A small alanine sits among bulkier leucine, valine and tyrosine side chains on a helix of this target, a recombinase from Spirochaetota (possibly just one domain of it).

Target sequence: MKICSVASMPSAREKALKAFQRLRRYQCSDGNGIVRCISCGVSIEAKRCDGGHYEGRSNRATELENDNVWGQCKRCNGPLGGNTIAYRNRLIARIGLDRVERVEHMALAYRGDESALQLLSEVDAHRVKTKRTNKEYEQLAKAYTVLANQLAKEKCID

Starting nanobody: QVQLVESGGGLVQAGGSLRLSCAASRRGRFFFGMAWFRQAPGKEREFVAKINLVLDIITYGDSVKGRFTISRDKGKNTVYLQMDSLKPEDTAVYYCAAASPEYTSVSSKSFAYWGQGTQVTVSS

Co-folded model of the target and the binder:
Amino acid sequence: MKICSVASMPSAREKALKAFQRLRRYQCSDGNGIVRCISCGVSIEAKRCDGGHYEGRSNRATELENDNVWGQCKRCNGPLGGNTIAYRNRLIARIGLDRVERVEHMALAYRGDESALQLLSEVDAHRVKTKRTNKEYEQLAKAYTVLANQLAKEKCID
Amino acid sequence: QVQLVESGGGLVQAGGSLRLSCAASRRGRFFFGMAWFRQAPGKEREFVAKINLVLDIITYGDSVKGRFTISRDKGKNTVYLQMDSLKPEDTAVYYCAAASPEYTSVSSKSFAYWGQGTQVTVSS
Repeated sequence: MKICSVASMPSAREKALKAFQRLRRYQCSDGNGIVRCISCGVSIEAKRCDGGHYEGRSNRATELENDNVWGQCKRCNGPLGGNTIAYRNRLIARIGLDRVERVEHMALAYRGDESALQLLSEVDAHRVKTKRTNKEYEQLAKAYTVLANQLAKEKCID
Repeated sequence: QVQLVESGGGLVQAGGSLRLSCAASRRGRFFFGMAWFRQAPGKEREFVAKINLVLDIITYGDSVKGRFTISRDKGKNTVYLQMDSLKPEDTAVYYCAAASPEYTSVSSKSFAYWGQGTQVTVSS
């Protein structure tokens, strides 16, 4: 009987997403390692919260954007389906309408909205049009891990 | 607002050396990468070298491999370009560029922040 299995290996992209979401949780935390959920405002330990995507993680244009990933409690991210209306309202309050619209336009442009593409800066349009390679994802995963470990030590999180 | 300031350009004879530096004047923003590009008159902007400031991964353009060395100050957003064995073909305006916190390619379109440039002229 021939047996070949590689089904459990995470992709380079999935490694980068996991590392990025961890970094974002720690970046969102205060000096005591406490995050205020972006959607509902509840206080949570950074190690117990999610790095929640505003525009869904399947959108490769916004998947690794700082403005698109914030600390989010598991209730908002899971049972409440991301709690997107509250997310948007509090995100606008945090970073301003222009930065939220930038993320939304990037996501729309990735899905083929030409009007949204024309609103993007040259750098953001390039991000939308250009796929990351596995090598780029691997380097990002390593860099995010280094930065997250530094923050965890500084804030005594892990 | 991020400002990148290049220095160290000038006139040098072929075979000579120059050292360029680039300092970021704004703190509180981490750059994943800083890079050097150059542009000769009538030509497209060309990638010269970049460094990943988190992992210290270095990439060189083919035309400068073995002659140019990129380096950085630890703990600062300052990078250097040591340019040895200079040729008249190296004559260009040299630009410093920085990427936002994401790792980026060597394309000039991946860099959001740019300096004003410094002239390097290599005489024969």

That alanine is target Ala143, and the binder starts with Phe32 (CDR1) and Val54 and Leu55 (CDR2) around it, while CDR3 reaches target His126 and Arg132. Numbering is sequential along each chain, not by an antibody scheme. Every structure and binding outcome here is a model's prediction, not a measurement. Each step modifies the parent sequence, meaning the best design so far.

## Step 1: Position 109

Lysine 109 to tyrosine computes as strongly negative for binding. The CDR3 lysine lies against target His126, whereas the tyrosine variant cannot be placed reliably. A rigid ring may fit less well here than a flexible, charged chain.

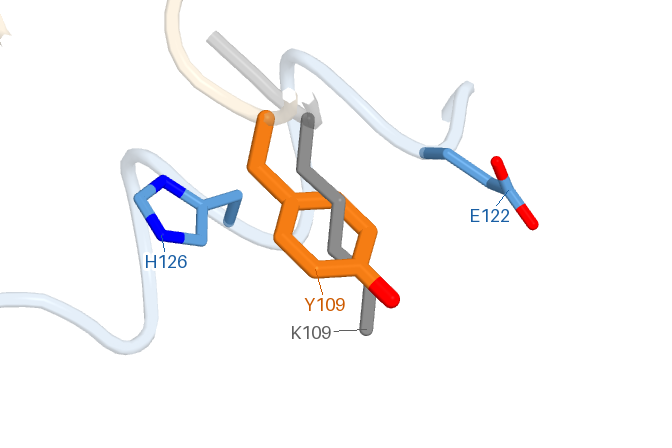
Lysine 109 to tyrosine near target Glu122 and His126, with the old side chain gray, the new one orange and target residues blue. Throughout, dashed lines are the polar contacts of just the one model drawn; some don't hold up in repeat predictions, and the text doesn't count them.

## Step 2: Positions 32 and 109

The variant with phenylalanine 32 to methionine and lysine 109 to glutamate is predicted to be a much weaker binder. In the parent sequence, Phe32 contacts target Leu140, Ala143, Tyr144 and Leu147, and Lys109 meets target His126. With the ring gone and the charge reversed, no dependable pose emerges, and this step cannot separate the two effects.

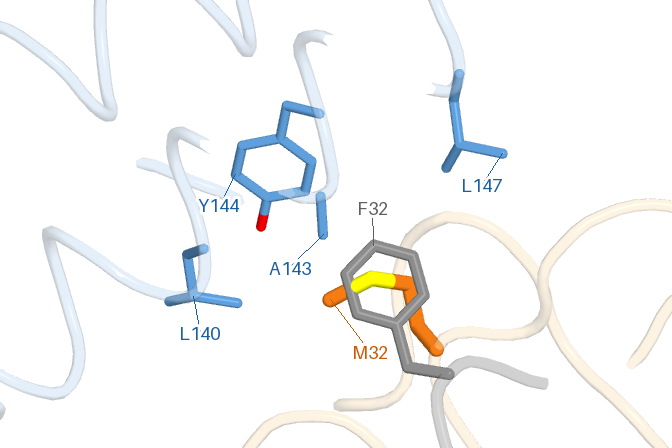
Phenylalanine 32 to methionine, with target Leu140, Ala143, Tyr144 and Leu147.

## Step 3: Position 103

The model places tyrosine 103 to asparagine below the parent sequence. This CDR3 tyrosine has no consistent contact, and asparagine only grazes target Leu140. However, the binder shifts and its Glu102 loses a salt bridge to target Arg132, so the ring may help position the loop.

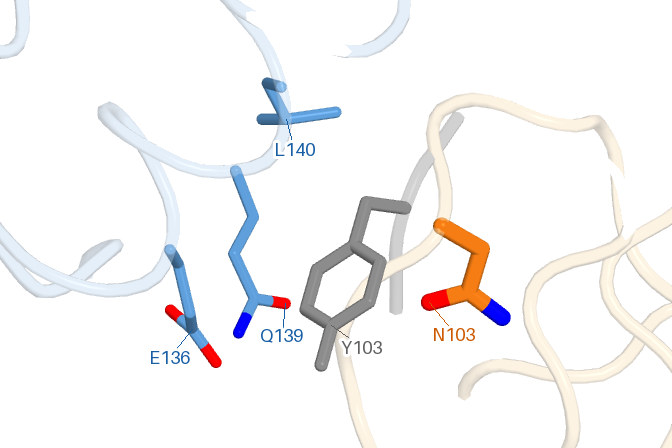
Tyrosine 103 to asparagine, with target Glu136, Gln139 and Leu140.

## Step 4: Positions 99 and 110

Checked in silico, alanine 99 to glutamine with serine 110 to threonine looks like an upgrade, and both CDR3 substitutions carry forward. Residue 99 makes no consistent contact either way, and residue 110 trades a hydrogen bond to target His126 for a light touch.

The benefit may therefore be indirect. Binder Tyr103 now packs against target Val123 and hydrogen-bonds to its backbone, while binder Glu102 swaps its salt bridge with target Arg132 for a backbone hydrogen bond.

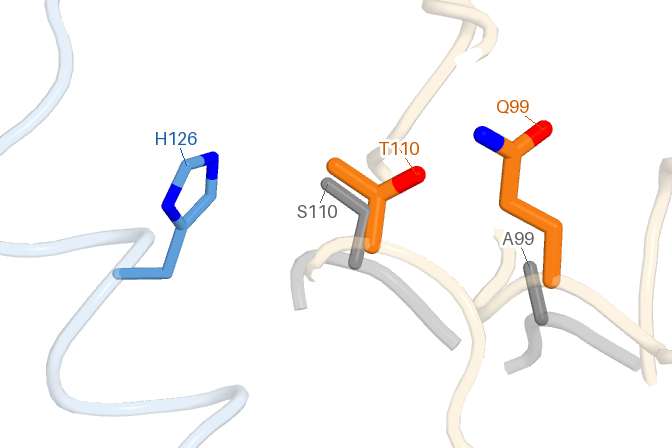
Serine 110 to threonine and alanine 99 to glutamine, with target His126.

## Step 5: Positions 103 and 111

For tyrosine 103 to valine with phenylalanine 111 to tyrosine, the model expects binding to fall sharply. Valine keeps none of the tyrosine's contacts with target Val123, His126 and Arg127, and binder Glu102 loses its bond to target Arg132. CDR3 residue 111 brushes target Val123 either way, so the short valine is the likelier cause.

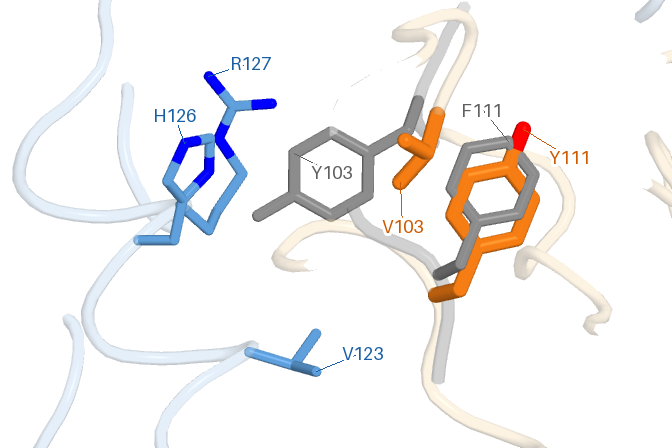
Tyrosine 103 to valine and phenylalanine 111 to tyrosine, with target Val123, His126 and Arg127.

## Step 6: Position 55

For predicted binding, leucine 55 to glutamate is highly detrimental. Leucine rests on target Lys142 and Ala143, while the variant has no reliable pose. Pairing glutamate with that lysine sounds attractive, but the contact probably depends on nonpolar surface, including the lysine's hydrocarbon stem.

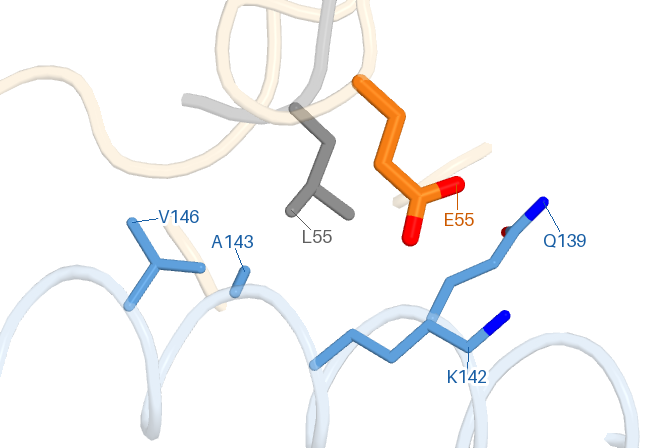
Leucine 55 to glutamate, with target Gln139, Lys142, Ala143 and Val146.

## Step 7: Positions 55 and 102

Leucine 55 to tryptophan with glutamate 102 to arginine computes as strongly negative. Arginine removes a like-charge pairing with target Glu65 but could face repulsion from target Arg132, and tryptophan may crowd leucine's spot on target Ala143. Without a trustworthy pose, both explanations are guesses.

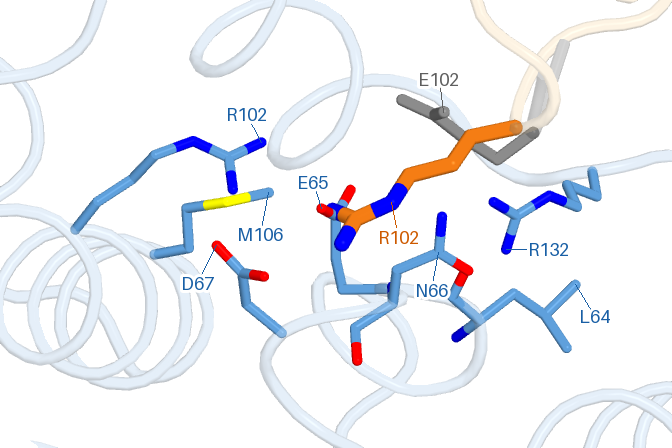
Glutamate 102 to arginine, laid onto the earlier pose, with target Glu65, Arg102 and Arg132.

## Step 8: Positions 101 and 102

The variant with proline 101 to leucine and glutamate 102 to glycine is a stronger predicted binder and becomes the parent sequence. Proline only skims target Leu140 and Tyr144, whereas leucine packs against target Leu147. Glycine keeps the backbone bond to target Arg132 without putting a negative charge beside target Glu65.

Either change could explain the gain. It comes even though binder Phe32 loses contact with target Tyr144 and Leu147, and binder Tyr103 loses its hydrogen bond to target Val123.

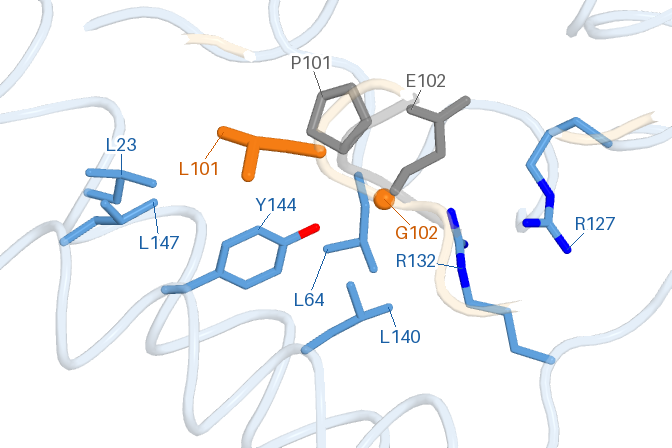
Glutamate 102 to glycine and proline 101 to leucine, with target Arg132, Leu140, Tyr144 and Leu147.

## Step 9: Position 32

The model puts phenylalanine 32 to methionine far above the parent sequence, so it is kept. Both side chains sit on target Ala143, and the gains appear nearby. Binder Arg29 (CDR1) packs against target Leu147 and hydrogen-bonds to Gln150, and the backbone of binder Leu101 bonds to target Tyr144, although binder Thr104 loses a bond to target Glu136.

Flexible methionine may let its neighbours settle. The loss in step 2 thus probably reflects Glu109 or the different CDR3 context.

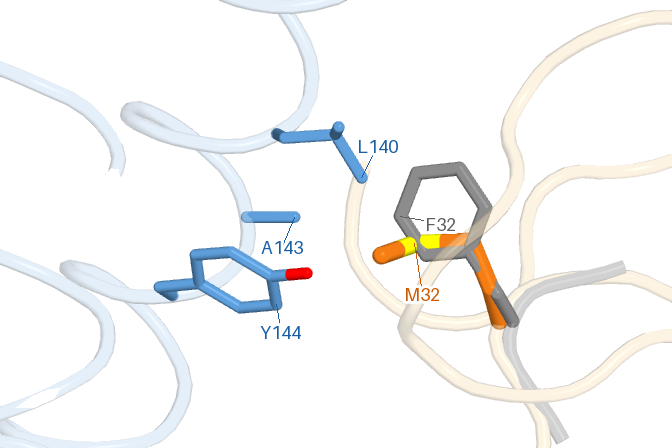
Phenylalanine 32 to methionine, with target Leu140, Ala143 and Tyr144.

## Step 10: Positions 111 and 112

In silico, phenylalanine 111 to isoleucine with alanine 112 to glutamate looks like a downgrade. Residue 111 still grazes target Val123, while residue 112 exchanges packing on that valine for a salt bridge to target Arg127. Hydrogen bonds form elsewhere, but binder Arg29, Leu101 and Tyr103 lose contacts with target Gln150, Leu147 and Val123, respectively. The new polar contacts apparently do not repay those losses.

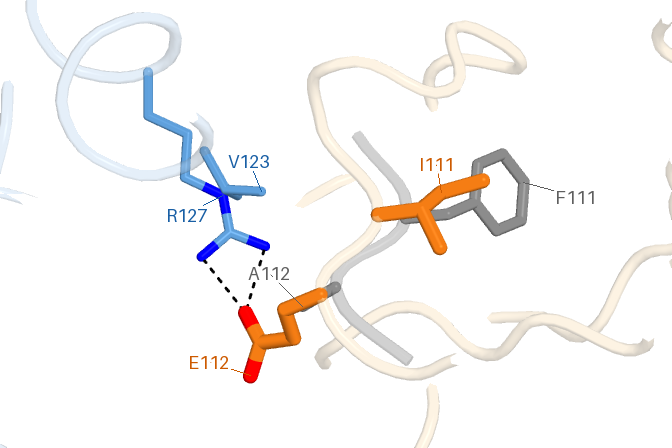
Alanine 112 to glutamate and phenylalanine 111 to isoleucine, with target Val123 and Arg127.

## Step 11: Position 54

For valine 54 to aspartate, binding is expected to drop steeply. Valine covers target Ala143, Val146 and Leu147, and aspartate no longer reaches Leu147. Binder Met32 picks up target Tyr144, but stripping water from a carboxylate on this greasy patch probably costs much more.

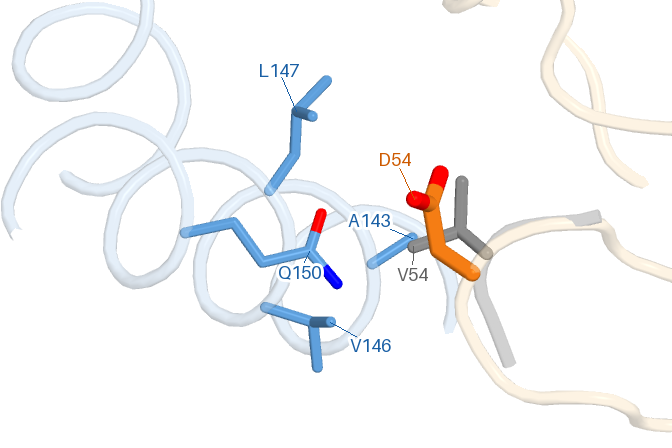
Valine 54 to aspartate, with target Ala143, Val146, Leu147 and Gln150.

## Step 12: Position 103

Tyrosine 103 to glutamine is neutral for predicted binding, so tyrosine stays. In this parent sequence it packs against target Val123 and Arg127 and bonds to the Val123 backbone. Glutamine instead hydrogen-bonds to Arg127, which seems to compensate, even as binder Thr104 loses a bond to target Gln139.

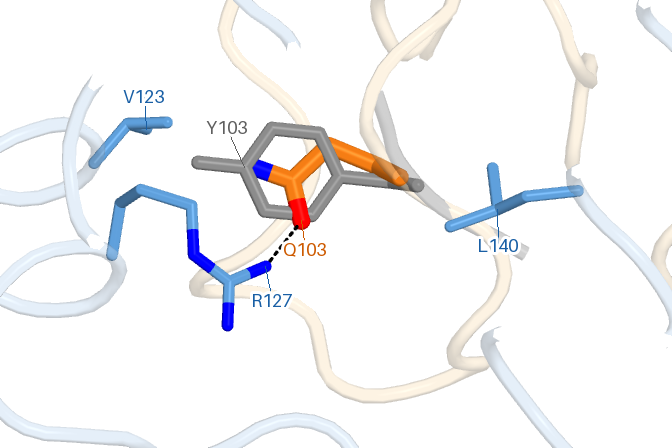
Tyrosine 103 to glutamine, with target Val123, Arg127 and Leu140.

## Step 13: Positions 102 and 103

Glycine 102 to proline with tyrosine 103 to arginine computes as heavily negative. Proline, which has no backbone NH, loses the bond to target Arg132 and lies on Leu140. Arginine turns to target Glu136 and the Lys131 backbone. The binder shifts, and its Arg29 loses target Leu147, Gln150 and Glu154, which likely outweighs the new salt bridge to Glu136.

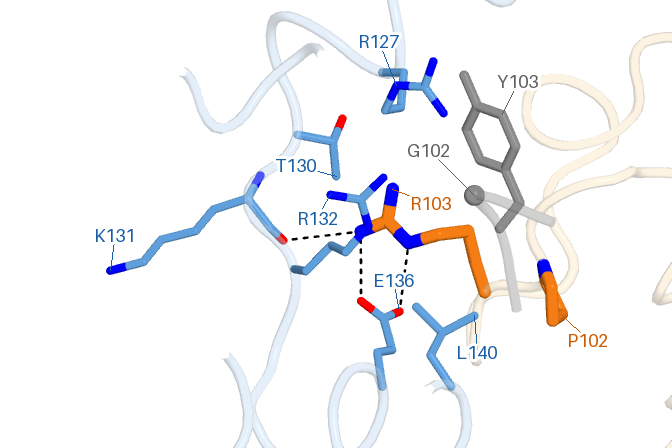
Tyrosine 103 to arginine and glycine 102 to proline, with the old binder laid onto the new pose, near target Lys131, Arg132, Glu136 and Leu140.

## Step 14: Positions 101 and 111

The variant with leucine 101 to valine and phenylalanine 111 to arginine is modelled as a much weaker binder. Valine may be too short to reach target Leu147, and arginine brings charge near target Val123, but there is no reliable pose to confirm either idea.

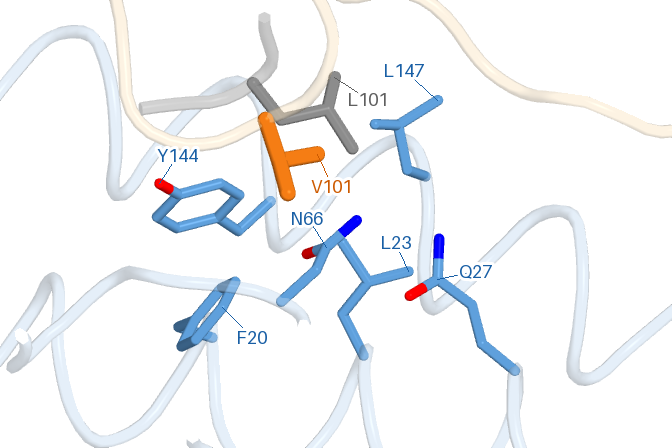
Leucine 101 to valine, with target Leu23, Gln27, Tyr144 and Leu147.

## Step 15: Positions 57 and 103

In silico, isoleucine 57 to serine with tyrosine 103 to phenylalanine looks like a wash, and neither is kept. CDR2 residue 57 gives up only a faint contact with target Gln139. Phenylalanine retains the packing on target Val123 and Arg127, suggesting that tyrosine's hydrogen bond is dispensable.

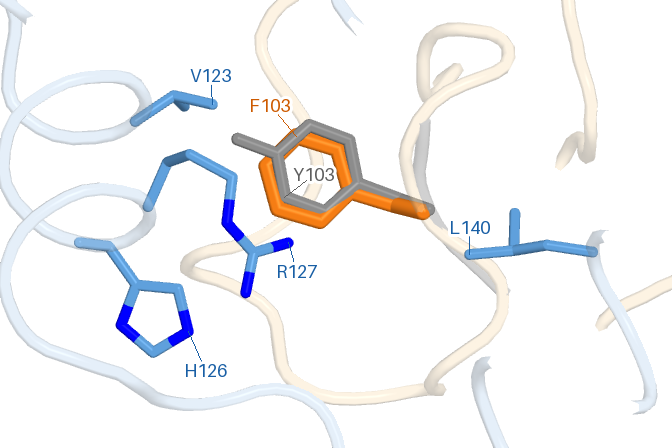
Tyrosine 103 to phenylalanine, with target Val123, His126, Arg127 and Leu140.

## Step 16: Position 102

For glycine 102 to lysine, the model expects binding to fall. Lysine keeps the backbone bond to target Arg132 and adds salt bridges to target Glu65 and Asp124. It also approaches the target's own Arg102, and binder Arg29 loses its bond to target Gln150. Repulsion and the cost of burying charge may exceed the gains.

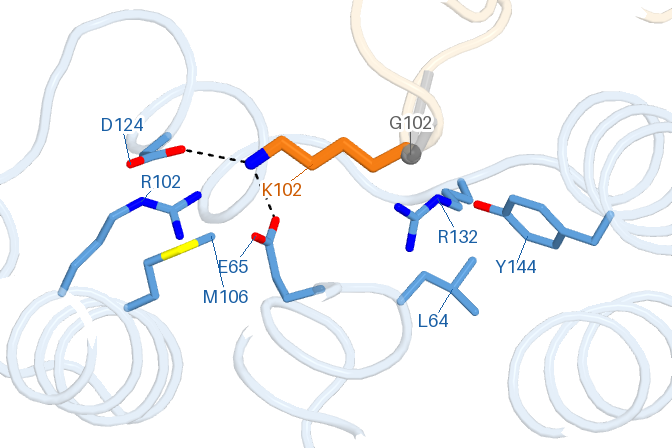
Glycine 102 to lysine, with target Glu65, Arg102, Asp124 and Arg132.

## What the predictions favor

The best design comes from step 9 and is predicted to bind far better than the start. It carries Met32, Gln99, Leu101, Gly102 and Thr110.

Final sequence: QVQLVESGGGLVQAGGSLRLSCAASRRGRFFMGMAWFRQAPGKEREFVAKINLVLDIITYGDSVKGRFTISRDKGKNTVYLQMDSLKPEDTAVYYCAAQSLGYTSVSSKTFAYWGQGTQVTVSS

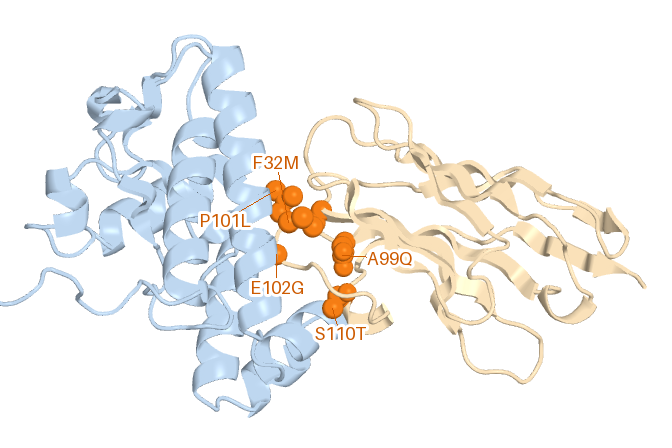
The final complex, target pale blue and binder pale orange, with side chains that differ from the start as orange spheres.

The predictions favor nonpolar cover for the target helix around Ala143 and Leu147, supplied by binder Met32, Val54, Leu55 and Leu101. Binder Arg29 adds polar contacts with target Gln150 and Glu154, and binder Thr104 meets target Gln139 and Leu140.

Around target Val123, His126 and Arg127, they favor keeping binder Lys109 and Ala112. Position 103 appears to need reach toward target Arg127, which tyrosine, phenylalanine and glutamine all provide. Position 102 bonds through its backbone amid mixed target charges, and glycine fares best there.

Avoid acidic residues at binder positions 54 and 55, tyrosine at 109 and lysine at 102, and be wary of short side chains at 103. On this target, the predictions favor preserving existing packing and hydrogen bonds over trading them for new salt bridges.